Nanobody designs against a Lactobacillus DUF806 family protein

The starting design was a 125-residue nanobody, modelled with its CDR3 lying along a short strand and the adjoining loop of a DUF806 family protein from Lactobacillus, and with CDR2 touching alongside. Nothing here was measured: the structures were computed, and every statement about binding was inferred from them.

Target sequence: MISPPITEVYKLIAKQDYDWLDLLASGNKAPDATGKYTSILIQNADETPDGIRNNRSTLIRFRIEIQIFFKKGFSQNIYEKRQVIEDLLQDDGWILSDERPPVPDPKTQQTFMTIYFIKNYRRK

Starting nanobody sequence: DVQLVESGGGLVNPGGSLRLSCAASGRSFSPYSMGWFRQAPGKEREFVVAILKTGYTDDAVSLEGRFTISRDNAKNTVYLQINSLRPEDTAVYYCASTNRRVLPVDELEAYFDYWGQGTLVTVSS

Here is the predicted structure of the unmutated complex.
């Protein structure tokens, strides 16, 4: 059985216990509606069959989306925190596939950054 | 040694209020997250509410606004104010804590490392 490795990534980030990160969630929505807390949201963004052999797929490529929502008044360098997350996932075999500039969240007015990663998994 | 001691449980009438306390003690122990769970007779233990040193709170979906948590960081103590008590609130209430900084929104029970022995709240019918 192959499913998106969202729980794997969640555990990888949670294990670091970063002092600048307050909340970590996987799923459809950010865990904080107030903008008072720094949070990361992990979502499955895409799944693509790959590794075609004898007209059958042998691999599945997962694309995950990681959004970092910085609390209002965040005083540290947000690009350094993005780099920390990028380094962590790349060290675990994820390939950085896209990164978006910081933008305000229309609900909370928090600055957030979005990054995308891909990784291939074997079908069996 | 880390110890969590709950107090304030007892028998109350429906519609009443209780304030539970949980004091954490131990050599240089200053927990980052503290919270409350409860276990009604014949049911699995369920999350009630947690609070971080920063003041962030995470409430169970079933609180209905009747539970208020607060924290005294100098005393490493949390308080749970329970208002408008109902017979279904009858349970053993457990205090829990952890030094982990990140509060997951999933799998909350496994996140907490230290647990009290519990205090019984009985709401008469």
């Amino acid at each position: 059985m192959i499913s998106p490795p969202i729980t794997e990534v969640y555990k990888l980030i949670a294990k670091q216990d970063y002092d600048w990160l307050d909340l970590l969630a996987s799923g459809n929505k950010a865990p904080d509606a107030t903008g008072k807390y720094t949070s990361i949201l992990i979502q499955n963004a895409d799944e693509t069959p790959d590794g075609i052999r004898n007209n059958r797929s042998t691999l599945i490529r997962f694309r995950i989306e990681i959004q970092i929502f910085f609390k209002k008044g965040f005083s540290q360098n947000i690009y350094e925190k993005r780099q920390v997350i990028e380094d962590l996932l790349q060290d675990d075999g994820w390939i950085l596939s896209d990164e978006r500039p910081p933008v305000p969240d229309p609900k909370t007015q928090q600055t957030f950054m979005t990054i995308y990663f891909i990784k291939n998994y074997r079908r069996k | 040694d880390v110890q969590l001691v709950e107090s304030g449980g007892g028998l109350v009438n429906p519609g009443g209020s209780l304030r539970l306390s949980c004091a954490a003690s131990g050599r240089s122990f200053s927990p980052y997250s503290m919270g409350w769970f409860r276990q009604a007779p014949g049911k699995e233990r369920e999350f009630v509410v947690a609070i971080l040193k920063t003041g962030y709170t995470d409430d169970a979906v079933s609180l209905e606004g009747r539970f208020t948590i607060s924290r005294d960081n100098a005393k490493n103590t949390v308080y749970l104010q329970i208002n408008s008590l109902r017979p279904e609130d009858t349970a053993v209430y457990y205090c829990a804590s952890t030094n982990r900084r990140v509060l997951p929104v999933d799998e909350l029970e496994a996140y907490f490392d230290y647990w009290g022995q519990g205090t019984l709240v009985t709401v008469s019918s």

Residues are numbered sequentially along each chain, rather than by an antibody scheme. The site comprised the target's helical Tyr10, a loop from Asp17 to Asp22, a strand from Leu23 to Ser26, and Tyr37 in another loop. In the binder's CDR3, the backbones of Arg101 and Val102 hydrogen-bonded to target Asp17, and Leu103 paired backbone to backbone with target Asp22. Binder Pro104 rested on target Tyr10, and binder Val105 on target Ala25. From CDR2, Tyr56 lay against target Leu23 and Tyr37, with a backbone hydrogen bond to the latter.

All mutations were in the nanobody. Each design was made from, and compared with, the best one up to that point, called the working design.

1. With p.Tyr111Asp, the nanobody was predicted to bind worse. Tyr111, in CDR3, had made no steady contact with the target, yet with aspartate there the model found no reliable placement for the binder. The contacts did not explain this, though the aromatic ring may have helped support the loop. The starting sequence remained the working design.

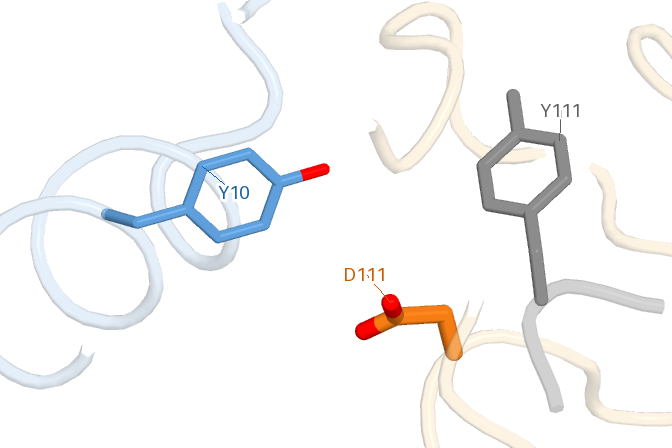
The p.Tyr111Asp mutation near target Tyr10, with the old side chain in gray, the new one in orange and the target in blue. These views use one predicted model apiece and draw its polar contacts as dashes; the text goes by what most predictions agree on, which may be fewer bonds.

2. The CDR3 pair p.Arg101Lys and p.Pro104Leu improved the modelled interface. Lys101 kept arginine's contacts with target Asp17 and Asp19 and added a salt bridge to Asp19. Where proline had reached only target Tyr10, Leu104 also met Ala14 and Leu24, a largely nonpolar patch between helix and strand that suits a branched aliphatic side chain. Nearby, binder Leu103 gained a backbone pairing with target Leu24 and contact with Leu23, and binder Asp106 reached target Ala25. The gain could not be assigned to either mutation alone, and both were carried forward.

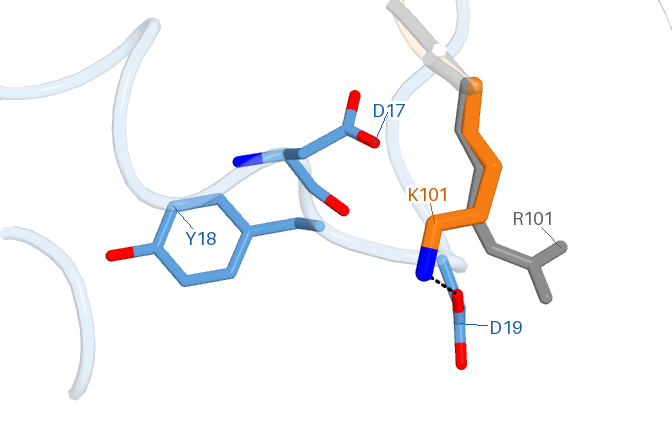
The p.Arg101Lys mutation beside target Asp17, Tyr18 and Asp19.

3. A design combining p.Arg100Tyr and p.Leu104Tyr was predicted to bind worse. At CDR3 position 100, arginine had only grazed target Asp17, whereas tyrosine settled on Ala14. Tyr104, however, gave up leucine's contacts with target Tyr10, Ala14 and Leu24 and lay against Ala25 instead. The ring may have been too bulky for the space that leucine filled, although the paired change left the cause uncertain. Neither mutation was kept.

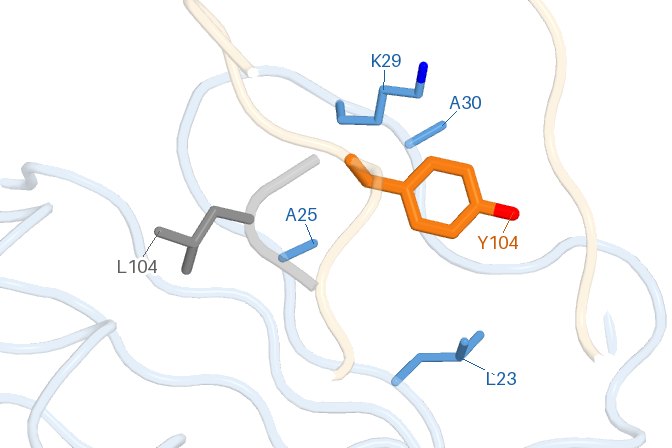
The p.Leu104Tyr mutation with target Leu23, Ala25, Lys29 and Ala30, the old binder superposed on the new pose.

4. Introducing p.Arg100Ser with p.Val102Thr was predicted to be helpful. Ser100, like arginine, scarcely reached target Asp17. Thr102 preserved valine's backbone hydrogen bond to Asp17 and its packing against target Leu21 and Leu23. It no longer packed against Asp17, but it touched Leu24 and hydrogen-bonded to the backbone of Leu21. Threonine is about the size of valine and carries a hydroxyl, which plausibly suited a spot where nonpolar side chains bordered exposed backbone. Both mutations entered the working design, their separate effects unknown.

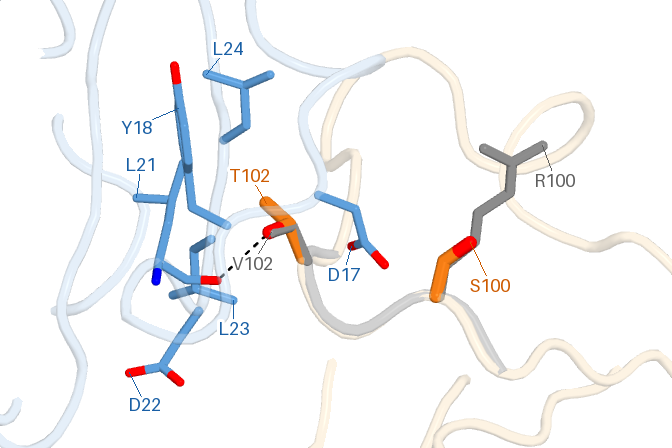
The p.Val102Thr and p.Arg100Ser mutations with target Asp17, Tyr18 and Leu21 to Leu24.

5. The modelled interface improved with p.Leu103Phe. Both the old and the new CDR3 residue paired through the backbone with target Asp22 and Leu24 and lay against Leu23, so no new partner accounted for the gain. A broad, flat ring may simply have covered Leu23 better than leucine did. Phe103 was carried forward.

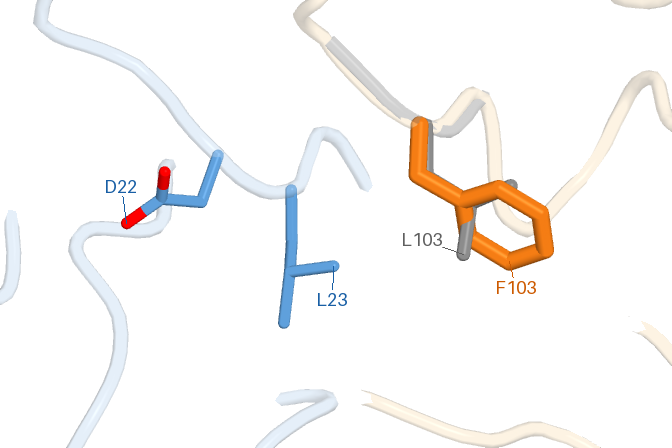
The p.Leu103Phe mutation next to target Asp22 and Leu23.

6. Together, p.Tyr56Gly and p.Asp106Gln were predicted to be very harmful. Tyr56 in CDR2 had covered target Leu23 and Tyr37. Asp106 in CDR3 had by now come to lie against target Tyr10, with a backbone hydrogen bond to it, and to hydrogen-bond to both the side chain and backbone of target Ser26. After the mutations, the binder could not be placed with confidence. Glycine removed a whole ring, while glutamine lengthened and neutralized a short hydrogen-bond acceptor, so either could have been responsible. The working design stayed as it was.

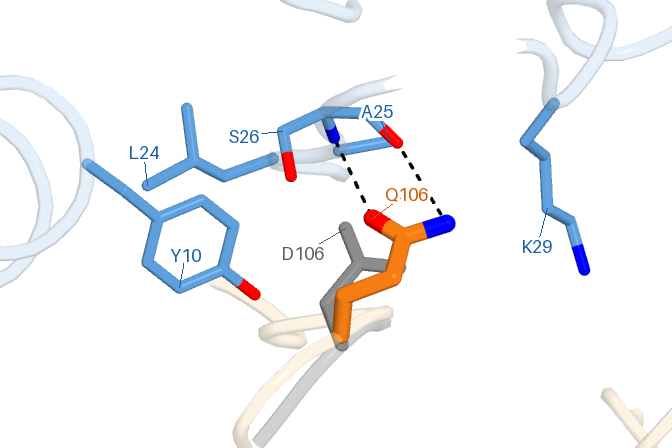
The p.Asp106Gln mutation with target Tyr10, Leu24, Ala25, Ser26 and Lys29.

7. The design carrying p.Leu108Ala was predicted to bind much worse. Neither leucine nor alanine at this CDR3 position touched the target consistently, so direct contacts offered no explanation. Leucine may have packed within the nanobody and steadied the loop. It was retained.

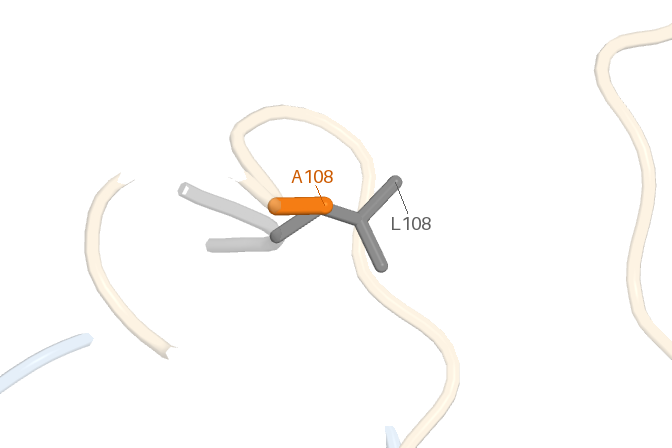
The p.Leu108Ala mutation, with the old binder superposed on the new pose and no target residue near enough to draw.

8. In CDR2, p.Thr54Asn was predicted to be helpful. Threonine had rested against target Tyr37; asparagine did the same and also hydrogen-bonded to target Asp22. Its amide extends farther than threonine's hydroxyl and can donate to a carboxylate, which probably let it link these two target loops. Asn54 joined the working design.

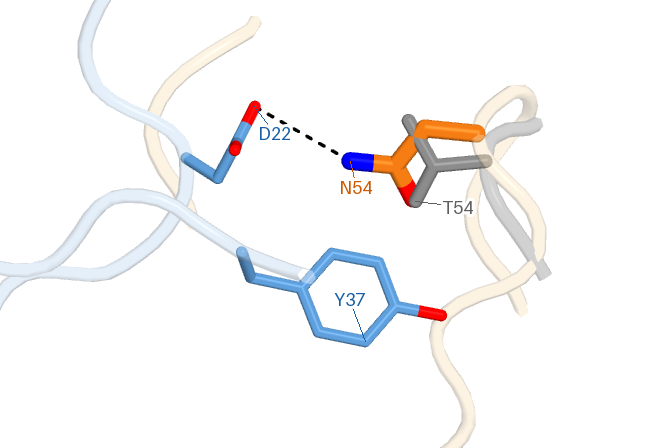
The p.Thr54Asn mutation with target Asp22 and Tyr37.

9. When p.Leu108Ala was made with Asn54 present, the modelled interface deteriorated sharply. Position 108 again had no steady target contact before or after, but the binder shifted. Its Asn54 lost target Asp22 and Tyr37, and its Tyr56 lost the backbone hydrogen bond to Tyr37. New contacts, from binder Asp58 to target Lys29 (a salt bridge), Val105 to target Ser26 and Tyr111 to target Thr7, did not compensate. The shift was consistent with an indirect, structural role for Leu108, which stayed.

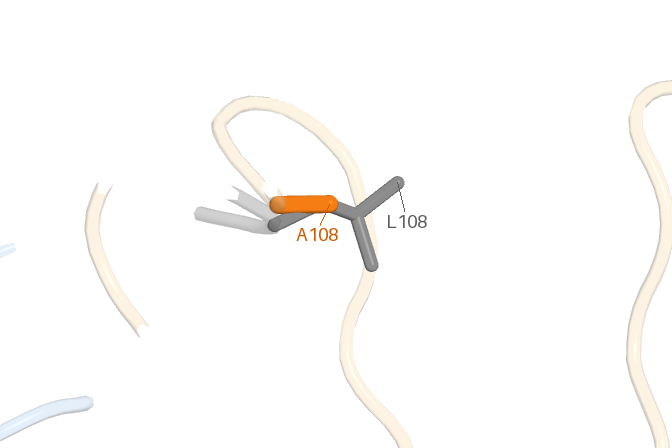
The p.Leu108Ala mutation in the Asn54 background, with the old binder superposed on the new pose and no target residue in drawing range.

10. On its own, p.Tyr56Glu was predicted to make binding much worse. Glutamate kept the backbone hydrogen bond and packing with target Tyr37 but lost Leu23. Binder Asn54 also lost its bond to target Asp22, while binder Asp106 gained packing against target Ser26. A charged, flexible side chain was probably a poor substitute for a ring on this largely nonpolar surface. The mutation was dropped.

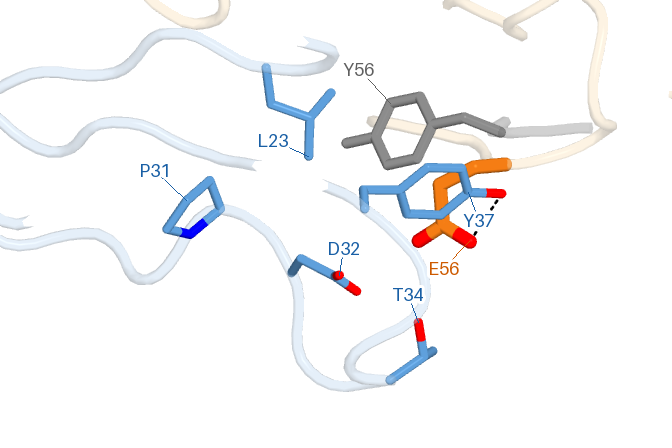
The p.Tyr56Glu mutation among target Leu23, Pro31, Asp32, Thr34 and Tyr37.

11. Pairing p.Tyr56Glu with p.Ser100Gly was predicted to be strongly harmful. Here Glu56 formed a salt bridge with target Lys36 and still touched Tyr37, but it lacked tyrosine's contact with Leu23 and backbone bond to Tyr37. Gly100 remained as marginal to target Asp17 as serine had been. The bond from binder Asn54 to target Asp22 disappeared, while binder Lys101 and Asp106 gained packing against target Asp17 and Ser26, respectively. The salt bridge apparently could not replace the ring, and neither mutation was kept.

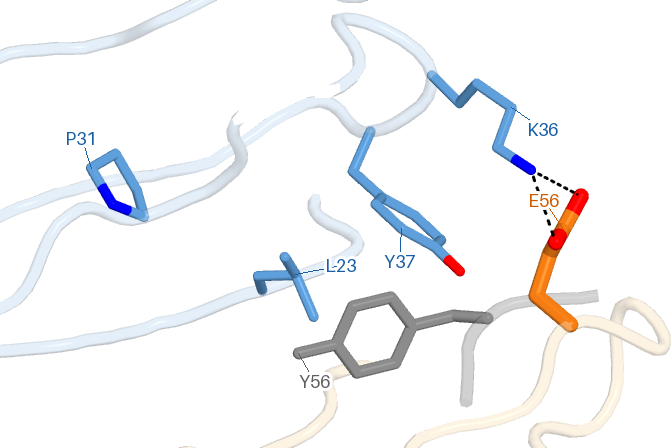
The p.Tyr56Glu mutation with target Leu23, Pro31, Lys36 and Tyr37.

12. The modelled interface deteriorated greatly with p.Glu107Gly. This CDR3 glutamate had lain against target Tyr10, whereas glycine made no steady contact. The neighbouring Asp106 also lost its packing and backbone bond with Tyr10, and binder Asn54 lost target Asp22, although binder Lys101 gained packing against target Asp17. Removing the side chain and freeing the backbone may have loosened this stretch of the loop. Glu107 was retained.

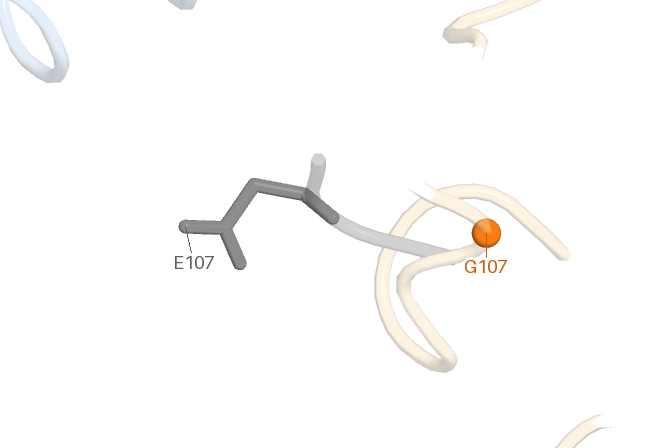
The p.Glu107Gly mutation, with the old binder superposed on the new pose and no target residue close enough to show.

13. With p.Ser100Lys and p.Phe103Tyr, the nanobody was predicted to bind better. Lys100 only brushed target Asp17, as serine had, and Tyr103 reproduced phenylalanine's backbone pairing with target Asp22 and Leu24 and its contact with Leu23. The contacts therefore did not explain the gain. A positive charge near the acidic target loop or a hydroxyl on the ring might have contributed, but neither was tested alone. Both were carried forward.

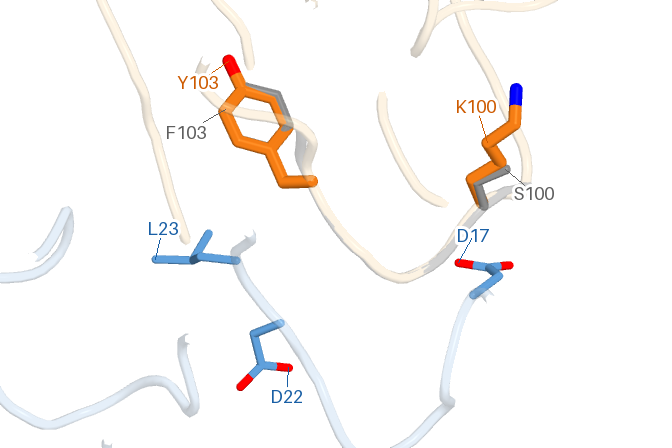
The p.Phe103Tyr and p.Ser100Lys mutations with target Asp17, Asp22 and Leu23.

14. The adjacent CDR2 mutations p.Gly55Asp and p.Tyr56Lys gave a design predicted to bind far worse. Gly55 had just reached target Tyr37, while aspartate made no steady contact. Lys56 still lay against target Leu23 and Tyr37 but lost the backbone hydrogen bond, and binder Asn54 lost both Asp22 and Tyr37. CDR3 gained a salt bridge and packing from Lys101 to target Asp17, and packing from Thr102 to target Leu23, without making up the difference. Losing either the ring or glycine's backbone freedom could have unsettled CDR2. The working design was unchanged.

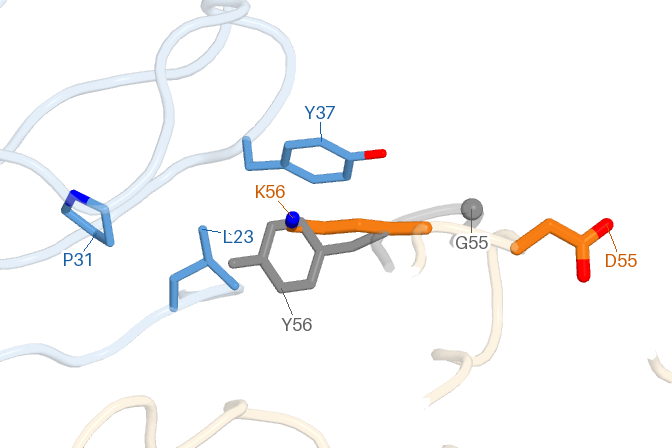
The p.Tyr56Lys and p.Gly55Asp mutations with target Leu23, Pro31 and Tyr37.

15. The mutation p.Tyr103His was predicted to be very harmful. Histidine kept the backbone pairing with target Asp22 and Leu24 and the contact with Leu23, so the loss was not evident from the contacts. Its smaller, more polar ring may have made a poorer cover for Leu23. Tyr103 stayed.

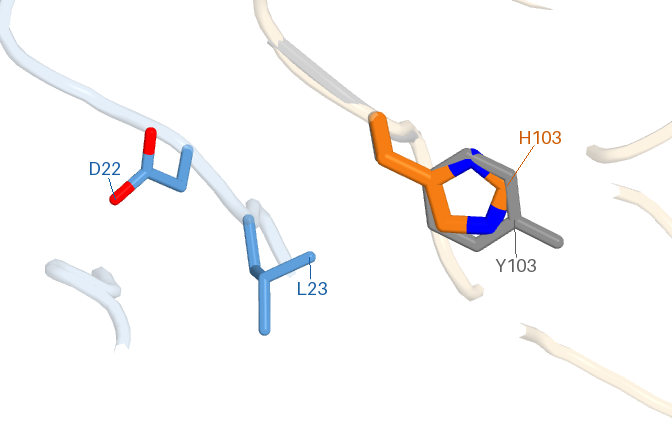
The p.Tyr103His mutation beside target Asp22 and Leu23.

16. With p.Tyr103Val, the modelled interface deteriorated markedly. Valine preserved the backbone pairing and the contact with target Leu23. Binder Thr102 and Val105 now also touched Leu23, and Lys101 packed against target Asp17, but binder Asn54 lost target Asp22 and Tyr37. Taken with the leucine, phenylalanine and histidine variants, this suggested that position 103 was best served by a large, mostly nonpolar ring. Valine was not adopted.

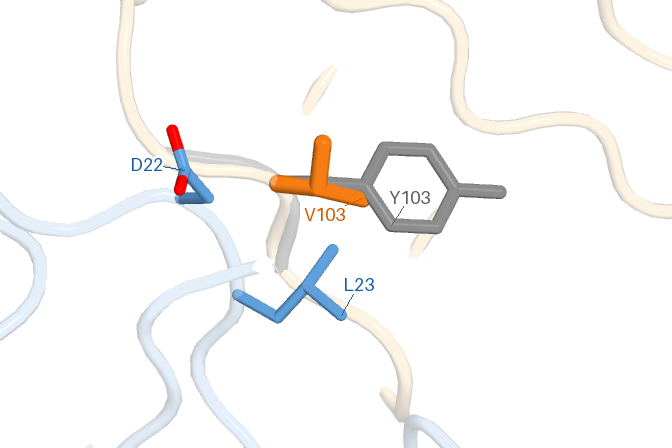
The p.Tyr103Val mutation beside target Asp22 and Leu23.

Design 13 was the best overall. It had a confidently modelled interface and was predicted to bind far better than the start, from which it differed by p.Thr54Asn, p.Arg100Lys, p.Arg101Lys, p.Val102Thr, p.Leu103Tyr and p.Pro104Leu.

Final nanobody sequence: DVQLVESGGGLVNPGGSLRLSCAASGRSFSPYSMGWFRQAPGKEREFVVAILKNGYTDDAVSLEGRFTISRDNAKNTVYLQINSLRPEDTAVYYCASTNKKTYLVDELEAYFDYWGQGTLVTVSS

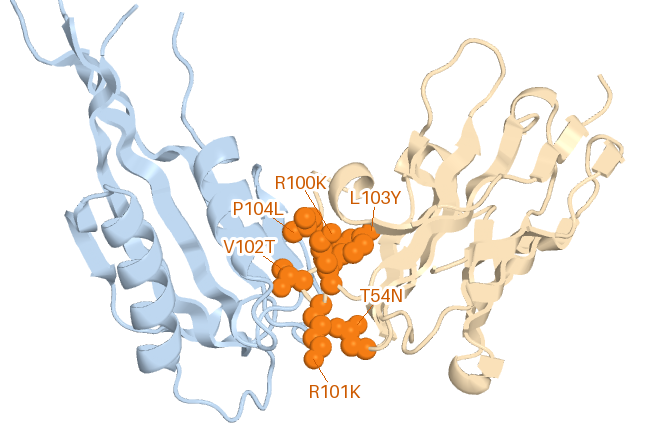
The whole final complex, with the target in pale blue, the binder in pale orange and the side chains that differ from the start as orange spheres.

The predictions favored a CDR3 running along the target strand, with the backbones of binder residues 103 and 105 paired to target Asp22 and Leu24. Position 103 did best with phenylalanine or tyrosine over target Leu23. The best design also had leucine at 104 among target Tyr10, Ala14 and Leu24, and a small polar threonine at 102 bonding to the backbone of target Tyr18 and Leu21. Its Lys101 lay along the acidic target loop, while its Asp106 and Glu107 met target Tyr10, with Asp106 also bonding to Ser26. In CDR2, the models favored an amide at 54 for target Asp22 and a tyrosine ring at 56 for target Leu23 and Tyr37.

The predictions argued against charged side chains or glycine at 56, histidine or valine at 103, glycine at 107 and, less certainly, tyrosine at 104. They also favored leaving binder Leu108 and Tyr111 intact, even though neither had steadily touched the target.